# Antibody substitutions against a bacterial Smr domain-containing protein

The target, a bacterial Smr domain-containing protein: MKEDEIIPYPIEDSIDLHTFRPNEVKDLLNDYLEAAREKGFEEVRIIHGKGMGILRRTVHAVLKSHPMVTSFSEAGPEAGGWGATIAVLGKERT

The starting antibody Fv, with its heavy chain (HC) and light chain (LC) each numbered sequentially: VH: QVQLQQSGPRLVRPSQTLSLTCAISGDSISDDDYSWSWIRQSPSRGLEWLGRTDPQDPDLNEYAVSVKSRITVNPDTSRNQFTLQLNSVTPEDTALYYCARASEDPDLPGKSYWGQGTLVTVSS VL: QSALTQPASVSGSPGQSITISCTGTSSEIGSFLSVTWYQQHPDKAPKVLLYYGNKRPSGVSSRFSGSKSGNTASLTISGLQAEDQADYHCSSYSNDNPGVFGGGTKLTVL

Predicted complex (target, then binder):
């Protein structure tokens, strides 16, 4: 990776996207999902906020089409509720 | 200090509507960080989540599949409370009913508060 | 009928470790991060013990931990103490099953 020594922190099983614009999120989420799978996470939590739902719908659209995502759902009341999504990662379909 | 105080009848006849109220103090029902739920518990069924509401986003209201055709959860912002209505009850609806506040804020996970519980018996 | 299977009871002696299982299908359990564990003492409401499968709210002892293997989530209580005697419930969430619980497990401390 060009500038690999600049990666600011290790990949975790959650990512907070709620401050980004929807058009920024698609690439960030795709990059995150690949890195999380490489690190061996089987499940990840994506924080997008409740708001008007635009960011949530963007996140769900990426997850629905992503080859490594086997399923996803809202996080539930104890895990961030409607402001977060949990995705289950599997093997790439290709 | 957030408190959830429940009230309502303890005996309801079959086919009637069970109505329970949860009054909130120390927080506002309109607080965007939270949603408001009903859960019940019986010896035969254990815990059952029934439904949740957020008065700021009523389109997000959810109800359990098992009661979806009979249940309504109604916020009342002017009284800072929310209600459960469960229609056409049978003895199988006998349970200890709880109201609860659940966090919708990603920074405050696991911060649910439950009311004291109301035992409702459905019997002739 | 609960969608998640827990043992009806488990027991242990003070100082031991015990494990309570919570099993469903992959669609019923949803994901490990959606698993919540509750502790319920007699005549009290349940309280959240673990969320995201293994995270502890403030004030919950590090003796409580969660894990998953296959479609089974597990709660482990190490260094068992008399006050751990309670009912323990697991739950999961998905859009198709918004809020399912296990049948509950009674823990007896001998």
């Amino acid at each position: 990776m060009k500038e690999d020594e600049i990666i600011p922190y290790p990949i975790e099983d959650s990512i907070d996207l709620h401050t980004f614009r929807p058009n920024e999120v698609k690439d960030l989420l795709n990059d995150y999902l690949e890195a999380a799978r490489e690190k061996g996470f089987e499940e990840v939590r994506i924080i997008h906020g409740k708001g008007m739902g635009i960011l949530r719908r963007t996140v769900h659209a990426v997850l629905k089409s992503h080859p490594m995502v086997t399923s996803f759902s809202e996080a539930g009341p104890e895990a961030g509720g409607w402001g977060a999504t949990i995705a289950v990662l599997g093997k790439e379909r290709t | 200090q957030v408190q959830l105080q429940q009230s309502g009848p303890r005996l309801v006849r079959p086919s009637q509507t069970l109505s329970l109220t949860c009054a909130i103090s120390g927080d506002s029902i309109s607080d965007d960080d939270y949603s408001w739920s009903w859960i019940r518990q019986s010896p035969s069924r254990g815990l059952e989540w029934l439904g949740r509401t957020d008065p700021q986003d009523p389109d997000l209201n959810e109800y359990a599949v098992s009661v979806k055709s009979r249940i309504t959860v109604n916020p009342d912002t002017s009284r800072n409370q929310f209600t459960l209505q469960l229609n056409s009850v049978t003895p199988e609806d006998t349970a200890l009913y709880y109201c609860a506040r659940a966090s919708e804020d990603p920074d405050l996970p696991g911060k649910s508060y439950w009311g004291q519980g109301t035992l409702v018996t459905v019997s002739s | 009928q609960s969608a998640l299977t827990q043992p009806a009871s488990v027991s242990g002696s003070p100082g031991q470790s015990i494990t309570i299982s919570c099993t469903g299908t992959s669609s019923e359990i949803g994901s490990f991060l959606s698993v919540t564990w509750y502790q319920q003492h007699p005549d009290k409401a349940p309280k959240v013990l673990l969320y995201y499968g293994n995270k502890r709210p403030s004030g919950v002892s590090s003796r409580f931990s969660g894990s998953k293997s296959g479609n089974t989530a597990s709660l482990t209580i190490s260094g068992l103490q008399a006050e751990d005697q309670a009912d323990y419930h697991c739950s999961s969430y998905s859009n198709d099953n918004p809020g399912v619980f296990g049948g509950g497990t009674k823990l007896t401390v001998l």

All structures and effects on binding described here come from computation rather than experiment.

## CDR-H1 and CDR-H2

Trial 1. Is HC Arg52Asn worth making?

Result: Probably not; binding is predicted to fall sharply. In the starting design, HC Arg52 in CDR-H2 lies against target Pro77 and Trp82. Asparagine may be too short to reach them, but the variant cannot be placed reliably, so its contacts are unknown.

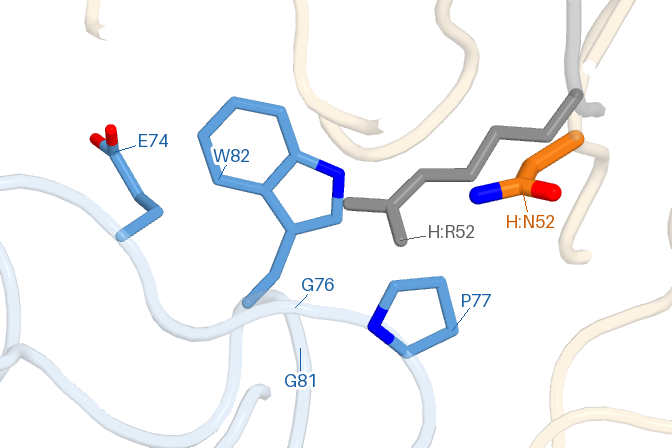
HC Arg52Asn, with the old side chain gray, the new one orange, and target residues, including Glu74, Pro77 and Trp82, blue. In every panel, a dashed line is a polar contact in that particular model; the text counts only contacts that most of the models share.

Trial 2. True or false: relative to the starting design, HC Asp32Ser would favor predicted binding.

Result: False; binding is expected to stay about the same. This CDR-H1 position keeps its backbone hydrogen bond to target Lys50 but loses its salt bridge there. That charge pair seems dispensable, though with nothing gained, the aspartate stays.

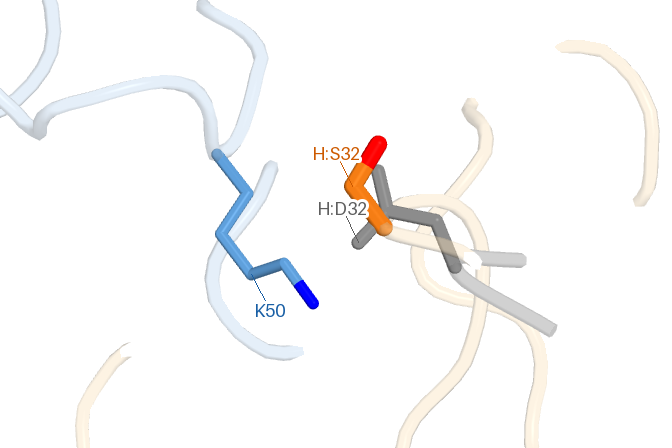
HC Asp32Ser beside target Lys50.

Trial 3. If we swap in HC Arg52Val, does the modelled hold on the target change?

Result: Yes, it is predicted to loosen greatly. Short, branched valine probably cannot replace arginine against target Pro77 and Trp82, although again no trustworthy bound structure emerges. The starting design remains the best design so far.

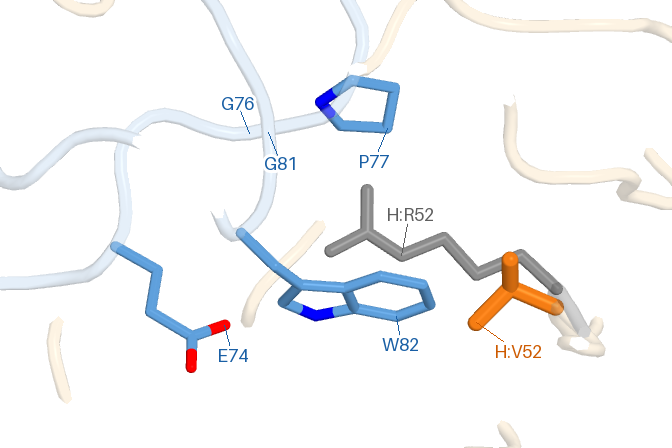
HC Arg52Val laid onto the earlier design's pose, near target Glu74, Pro77 and Trp82.

## CDR-L3 and CDR-H3

Trial 4. If the binder carried LC Tyr93Trp, would its predicted binding get stronger?

Result: Yes, it is predicted to strengthen. Like tyrosine, tryptophan in CDR-L3 rests along target Glu74, Ala75, Gly76 and Pro77, and it adds a hydrogen bond to Glu74. Nearby, HC Arg52 gains a salt bridge to target Glu74, and LC Tyr38 settles against target Glu78. The broader ring plausibly covers this stretch better. The substitution is carried forward.

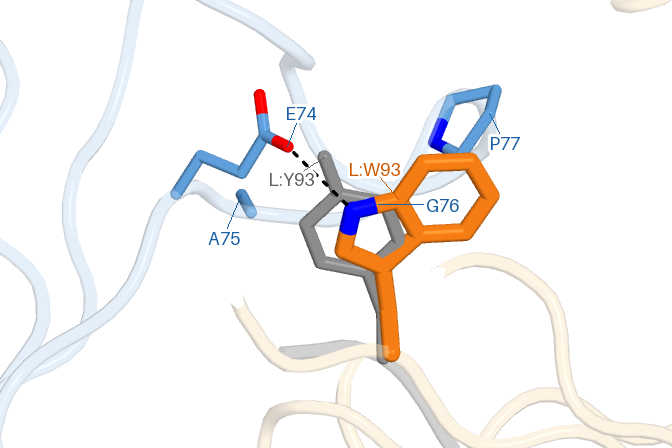
LC Tyr93Trp with target Glu74, Ala75, Gly76 and Pro77.

Trial 5. Would HC Asp107His be worth adding?

Result: Not for binding; little change is expected. The CDR-H3 aspartate has no lasting target contact, whereas histidine hydrogen-bonds to target Asp16, and HC Pro106 now meets target Gly83 and Ala84. Added contacts need not bring a gain, and the substitution is set aside.

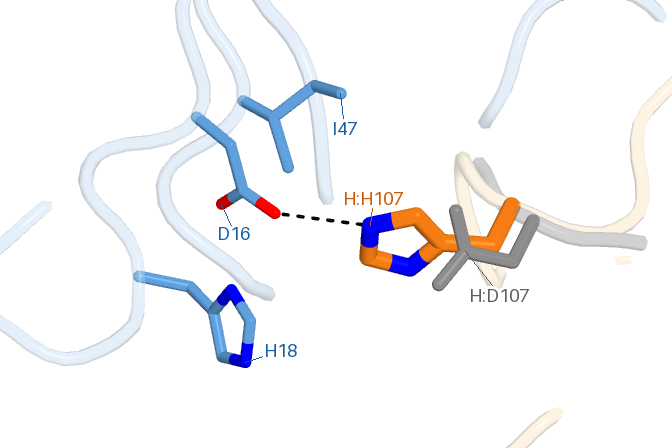
HC Asp107His with target Asp16, His18 and Ile47.

Trial 6. True or false: HC Ala102Ser would improve predicted binding over the best design so far.

Result: False; computed binding is essentially unaffected. Both small side chains sit against target Pro77, and serine's hydroxyl finds no target partner. Alanine stays at this CDR-H3 position.

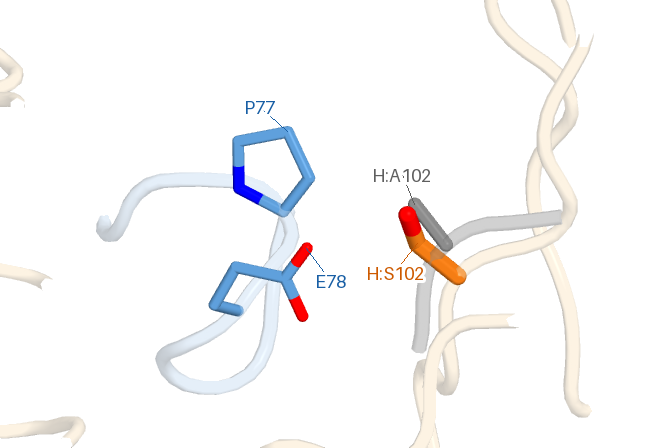
HC Ala102Ser near target Pro77 and Glu78.

## CDR-H2 and CDR-L1

Trial 7. With HC Leu60Gly swapped in, does the modelled binder hold on any differently?

Result: Not really; the prediction is much as before. Leucine in CDR-H2 leans on target Lys50 and Trp82, while glycine only grazes Trp82. A new salt bridge between HC Asp57 and target Arg56 may offset the loss. Leucine is retained.

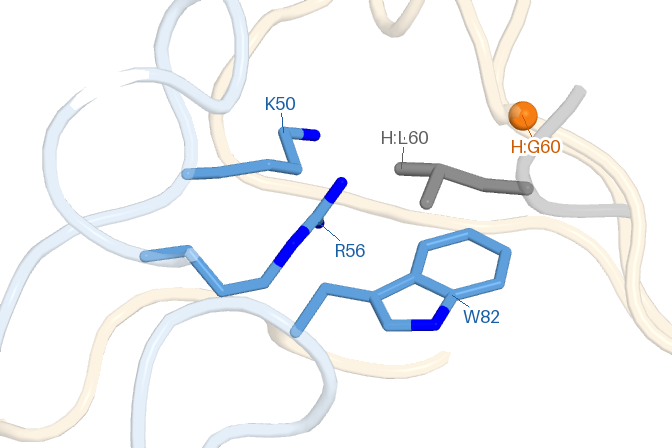
HC Leu60Gly with target Lys50, Arg56 and Trp82.

Trial 8. Would HC Leu60Asn make predicted binding stronger?

Result: No, it is expected to stay about the same. Asparagine also just brushes target Trp82, this time without a new salt bridge. This suggests that leucine's packing contributes little. The substitution is not kept.

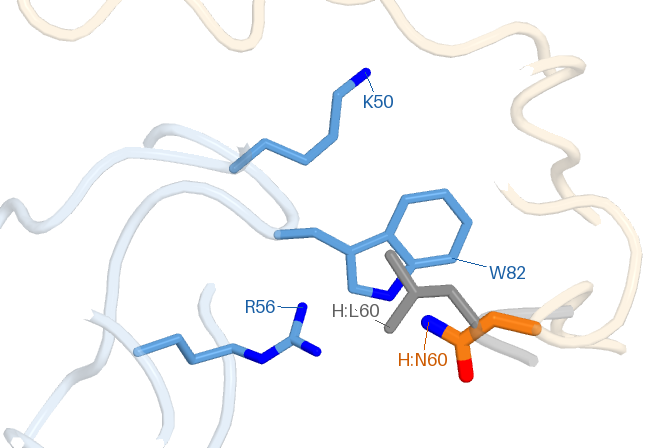
HC Leu60Asn with target Lys50, Arg56 and Trp82.

Trial 9. Consider LC Leu33Met: is it worth it?

Result: Probably, yes. A gain in binding is predicted. This CDR-L1 position keeps its backbone hydrogen bond to target Glu43 and its packing against Glu43, Val44 and Ile86, and now also reaches target Asp13 and Arg45. Longer, flexible methionine seems to fit the strand surface better than branched leucine. Elsewhere, LC Tyr51 meets target Glu78, and LC Asn95 hydrogen-bonds to the backbone of target Phe72. Methionine is carried forward.

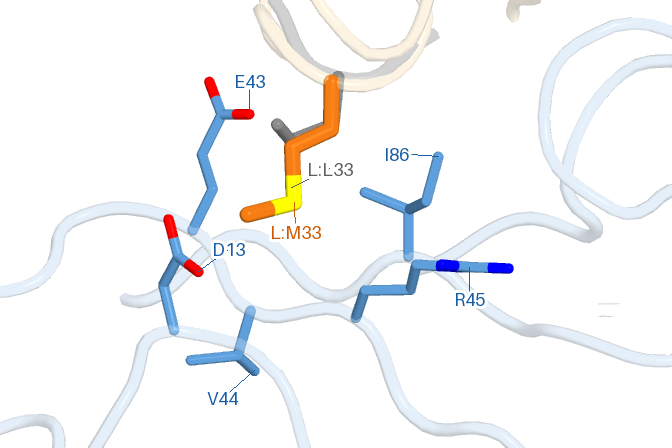
LC Leu33Met with target Asp13, Glu43, Val44, Arg45 and Ile86.

Trial 10. True or false: HC Leu60Met would favor predicted binding.

Result: False; no real change is expected. Methionine keeps contact with target Trp82 and trades target Lys50 for Arg56, while LC Tyr51 leaves target Glu78. The position again looks tolerant, and the substitution is not adopted.

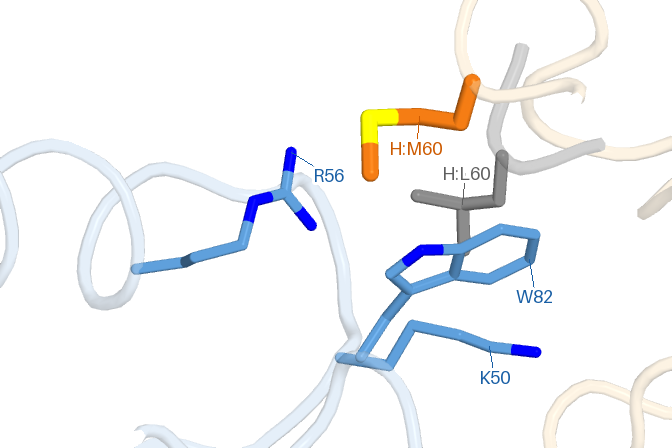
HC Leu60Met with target Lys50, Arg56 and Trp82.

## CDR-H3 and the surrounding loops

Trial 11. If we swap in HC Ser103Gln, is the modelled hold any different?

Result: Not really; it is predicted to be similar. Either CDR-H3 residue only skims target Pro77 and Gly80, so the extra length finds no partner. LC Ser31 trades its hydrogen bond to target Glu43 for packing, and LC Tyr38 and LC Tyr51 each lose a contact with target Glu78, at no evident cost. Serine stays.

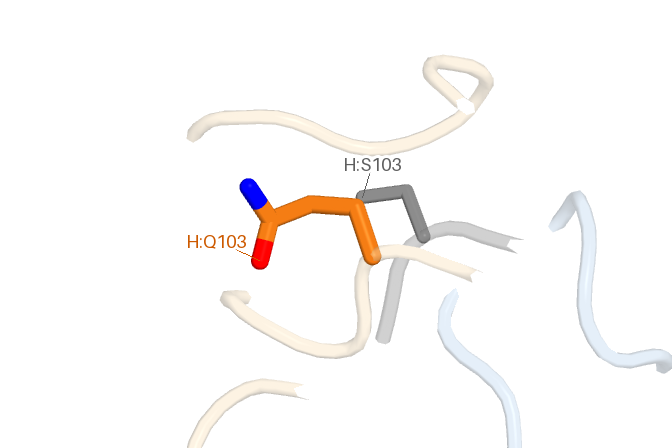
HC Ser103Gln, with no target residue close enough to draw.

Trial 12. If the binder carried HC Leu60Ile, HC Asp107His and LC Tyr52Gln together, would predicted binding get stronger?

Result: Yes, stronger binding is predicted. HC Ile60 keeps leucine's contact with target Trp82 but not Lys50. HC His107, unlike aspartate, lies against target Asp16 and hydrogen-bonds to it. In CDR-L2, LC Gln52 gives up tyrosine's hydrogen bond to target Arg45 but rests against Arg45 and Ala79.

Hydrogen bonds also form from the HC Pro106 backbone to target Arg45 and, after lapsing, from LC Trp93 to target Glu74. LC Ser31 loses its bond to target Glu43, and LC Tyr38 its packing against target Glu78. No single substitution can take the credit; HC Asp107His alone made little difference earlier. All three are carried forward.

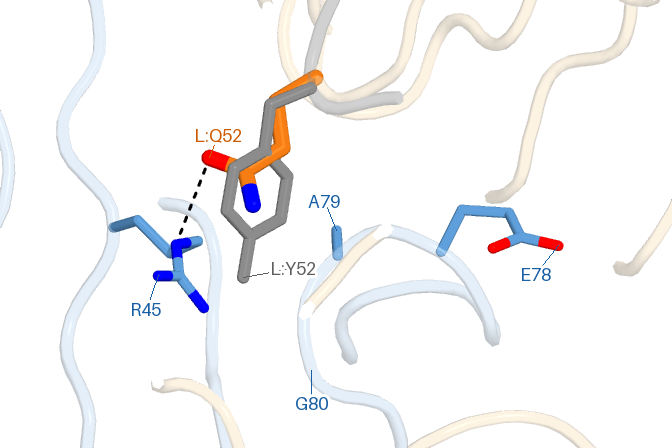
LC Tyr52Gln with target Arg45, Glu78, Ala79 and Gly80.

Trial 13. Is HC Arg52Asn worth making in the best design so far?

Result: Probably not; binding is predicted to fall. Arginine forms a salt bridge with target Glu74 and lies against Trp82, whereas asparagine makes no persistent contact. HC Asp32 loses its salt bridge to target Lys50, and HC Pro106 its bond to target Arg45. LC Gln52 gains a bond to the backbone of target Glu78, but LC Lys55 approaches the like-charged target Arg45. Arginine's reach and charge probably both matter, and it stays.

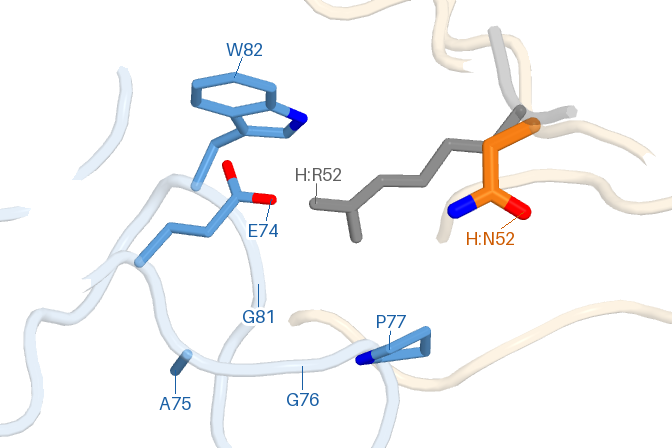
HC Arg52Asn with target Glu74 through Pro77, Gly81 and Trp82.

Trial 14. True or false: relative to the best design so far, HC Glu104His would favor predicted binding.

Result: True; a gain is predicted. Histidine in CDR-H3 keeps glutamate's packing against target Trp82 and its hydrogen bond to that residue's backbone, while dropping contacts with target Lys50 and Gly81. HC Ile60, HC Pro106 and HC His107 gain contacts with target Lys50, Gly83 and His18, respectively. HC Arg52 and HC Asp54 leave target Trp82, and LC Trp93 loses its hydrogen bond to target Glu74. A polar ring may suit the tryptophan's surroundings better than a carboxylate, which is costly to remove from water. Histidine is carried forward.

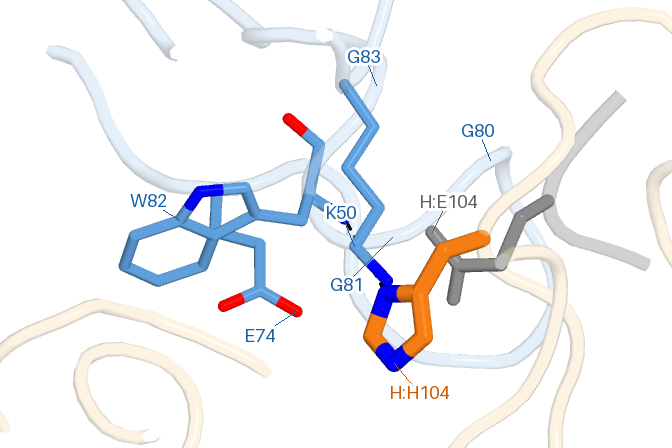
HC Glu104His with target Lys50, Glu74 and Gly80 through Gly83.

Trial 15. If we swap in LC Trp93Tyr, does the modelled binder hold on differently?

Result: Yes, its predicted hold is far weaker. Both rings touch target Glu74, Gly76 and Pro77, so the contacts do not explain the drop. Together with trial 4, it suggests that ring size matters more than the intermittent hydrogen bond. Tryptophan stays.

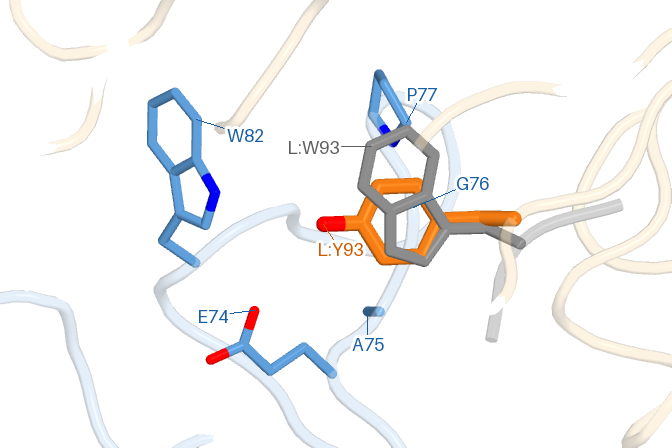
LC Trp93Tyr with target Glu74 through Pro77 and Trp82.

Trial 16. If the binder carried HC His104Leu, would predicted binding get stronger?

Result: No, it is expected to weaken greatly. Leucine touches target Lys50 but loses both the packing and the hydrogen bond at target Trp82. The neighboring contacts gained in trial 14 vanish, and LC Lys55 nears target Arg45. New contacts from HC Arg52 to target Trp82 and LC Gln52 to target Arg45 do not compensate. The site appears to need a hydrogen-bonding side chain, so histidine stays.

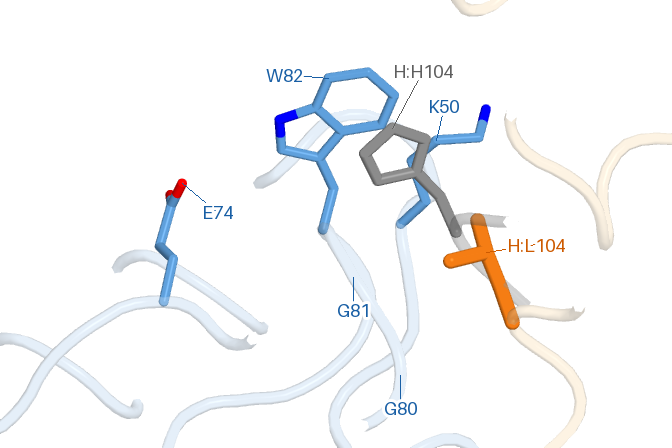
HC His104Leu with target Lys50, Glu74, Gly80, Gly81 and Trp82.

## The whole interface

The best design overall comes from trial 14 and is predicted to bind far better than the start, with a confidently modelled interface. It carries HC Leu60Ile, HC Glu104His, HC Asp107His, LC Leu33Met, LC Tyr52Gln and LC Tyr93Trp.

Its sequence: VH: QVQLQQSGPRLVRPSQTLSLTCAISGDSISDDDYSWSWIRQSPSRGLEWLGRTDPQDPDINEYAVSVKSRITVNPDTSRNQFTLQLNSVTPEDTALYYCARASHDPHLPGKSYWGQGTLVTVSS VL: QSALTQPASVSGSPGQSITISCTGTSSEIGSFMSVTWYQQHPDKAPKVLLYQGNKRPSGVSSRFSGSKSGNTASLTISGLQAEDQADYHCSSWSNDNPGVFGGGTKLTVL

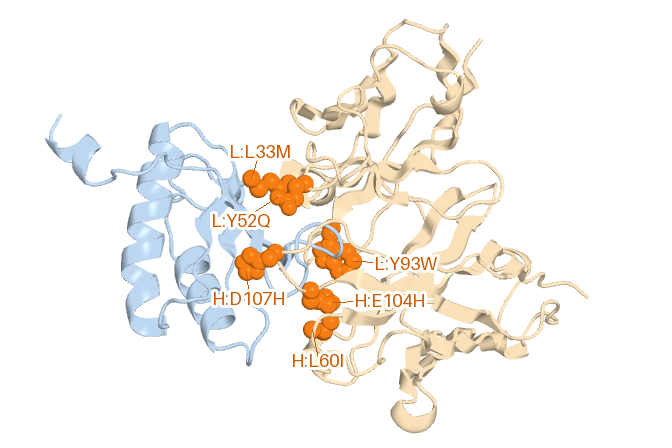
The final complex, with the target pale blue, the binder pale orange, and side chains that differ from the start as orange spheres.

The predictions favor a binder that grips the target from Glu74 to Trp82 with a long, positive arginine at HC 52, a broad tryptophan ring at LC 93, and a hydrogen-bonding histidine at HC 104. On the target's strands around Glu43 and Ile86, they favor flexible methionine at LC 33. HC Ile60, HC His107 and LC Gln52 are supported only as a set. HC Gly110, HC Ser112 and LC Tyr38 hydrogen-bond to target Glu78, though their importance is untested.

HC 32, 60, 102 and 103 tolerate the single substitutions tried without benefiting from them. The predictions argue against shortening HC Arg52 to asparagine or valine, returning LC Trp93 to tyrosine, or placing nonpolar leucine at HC 104.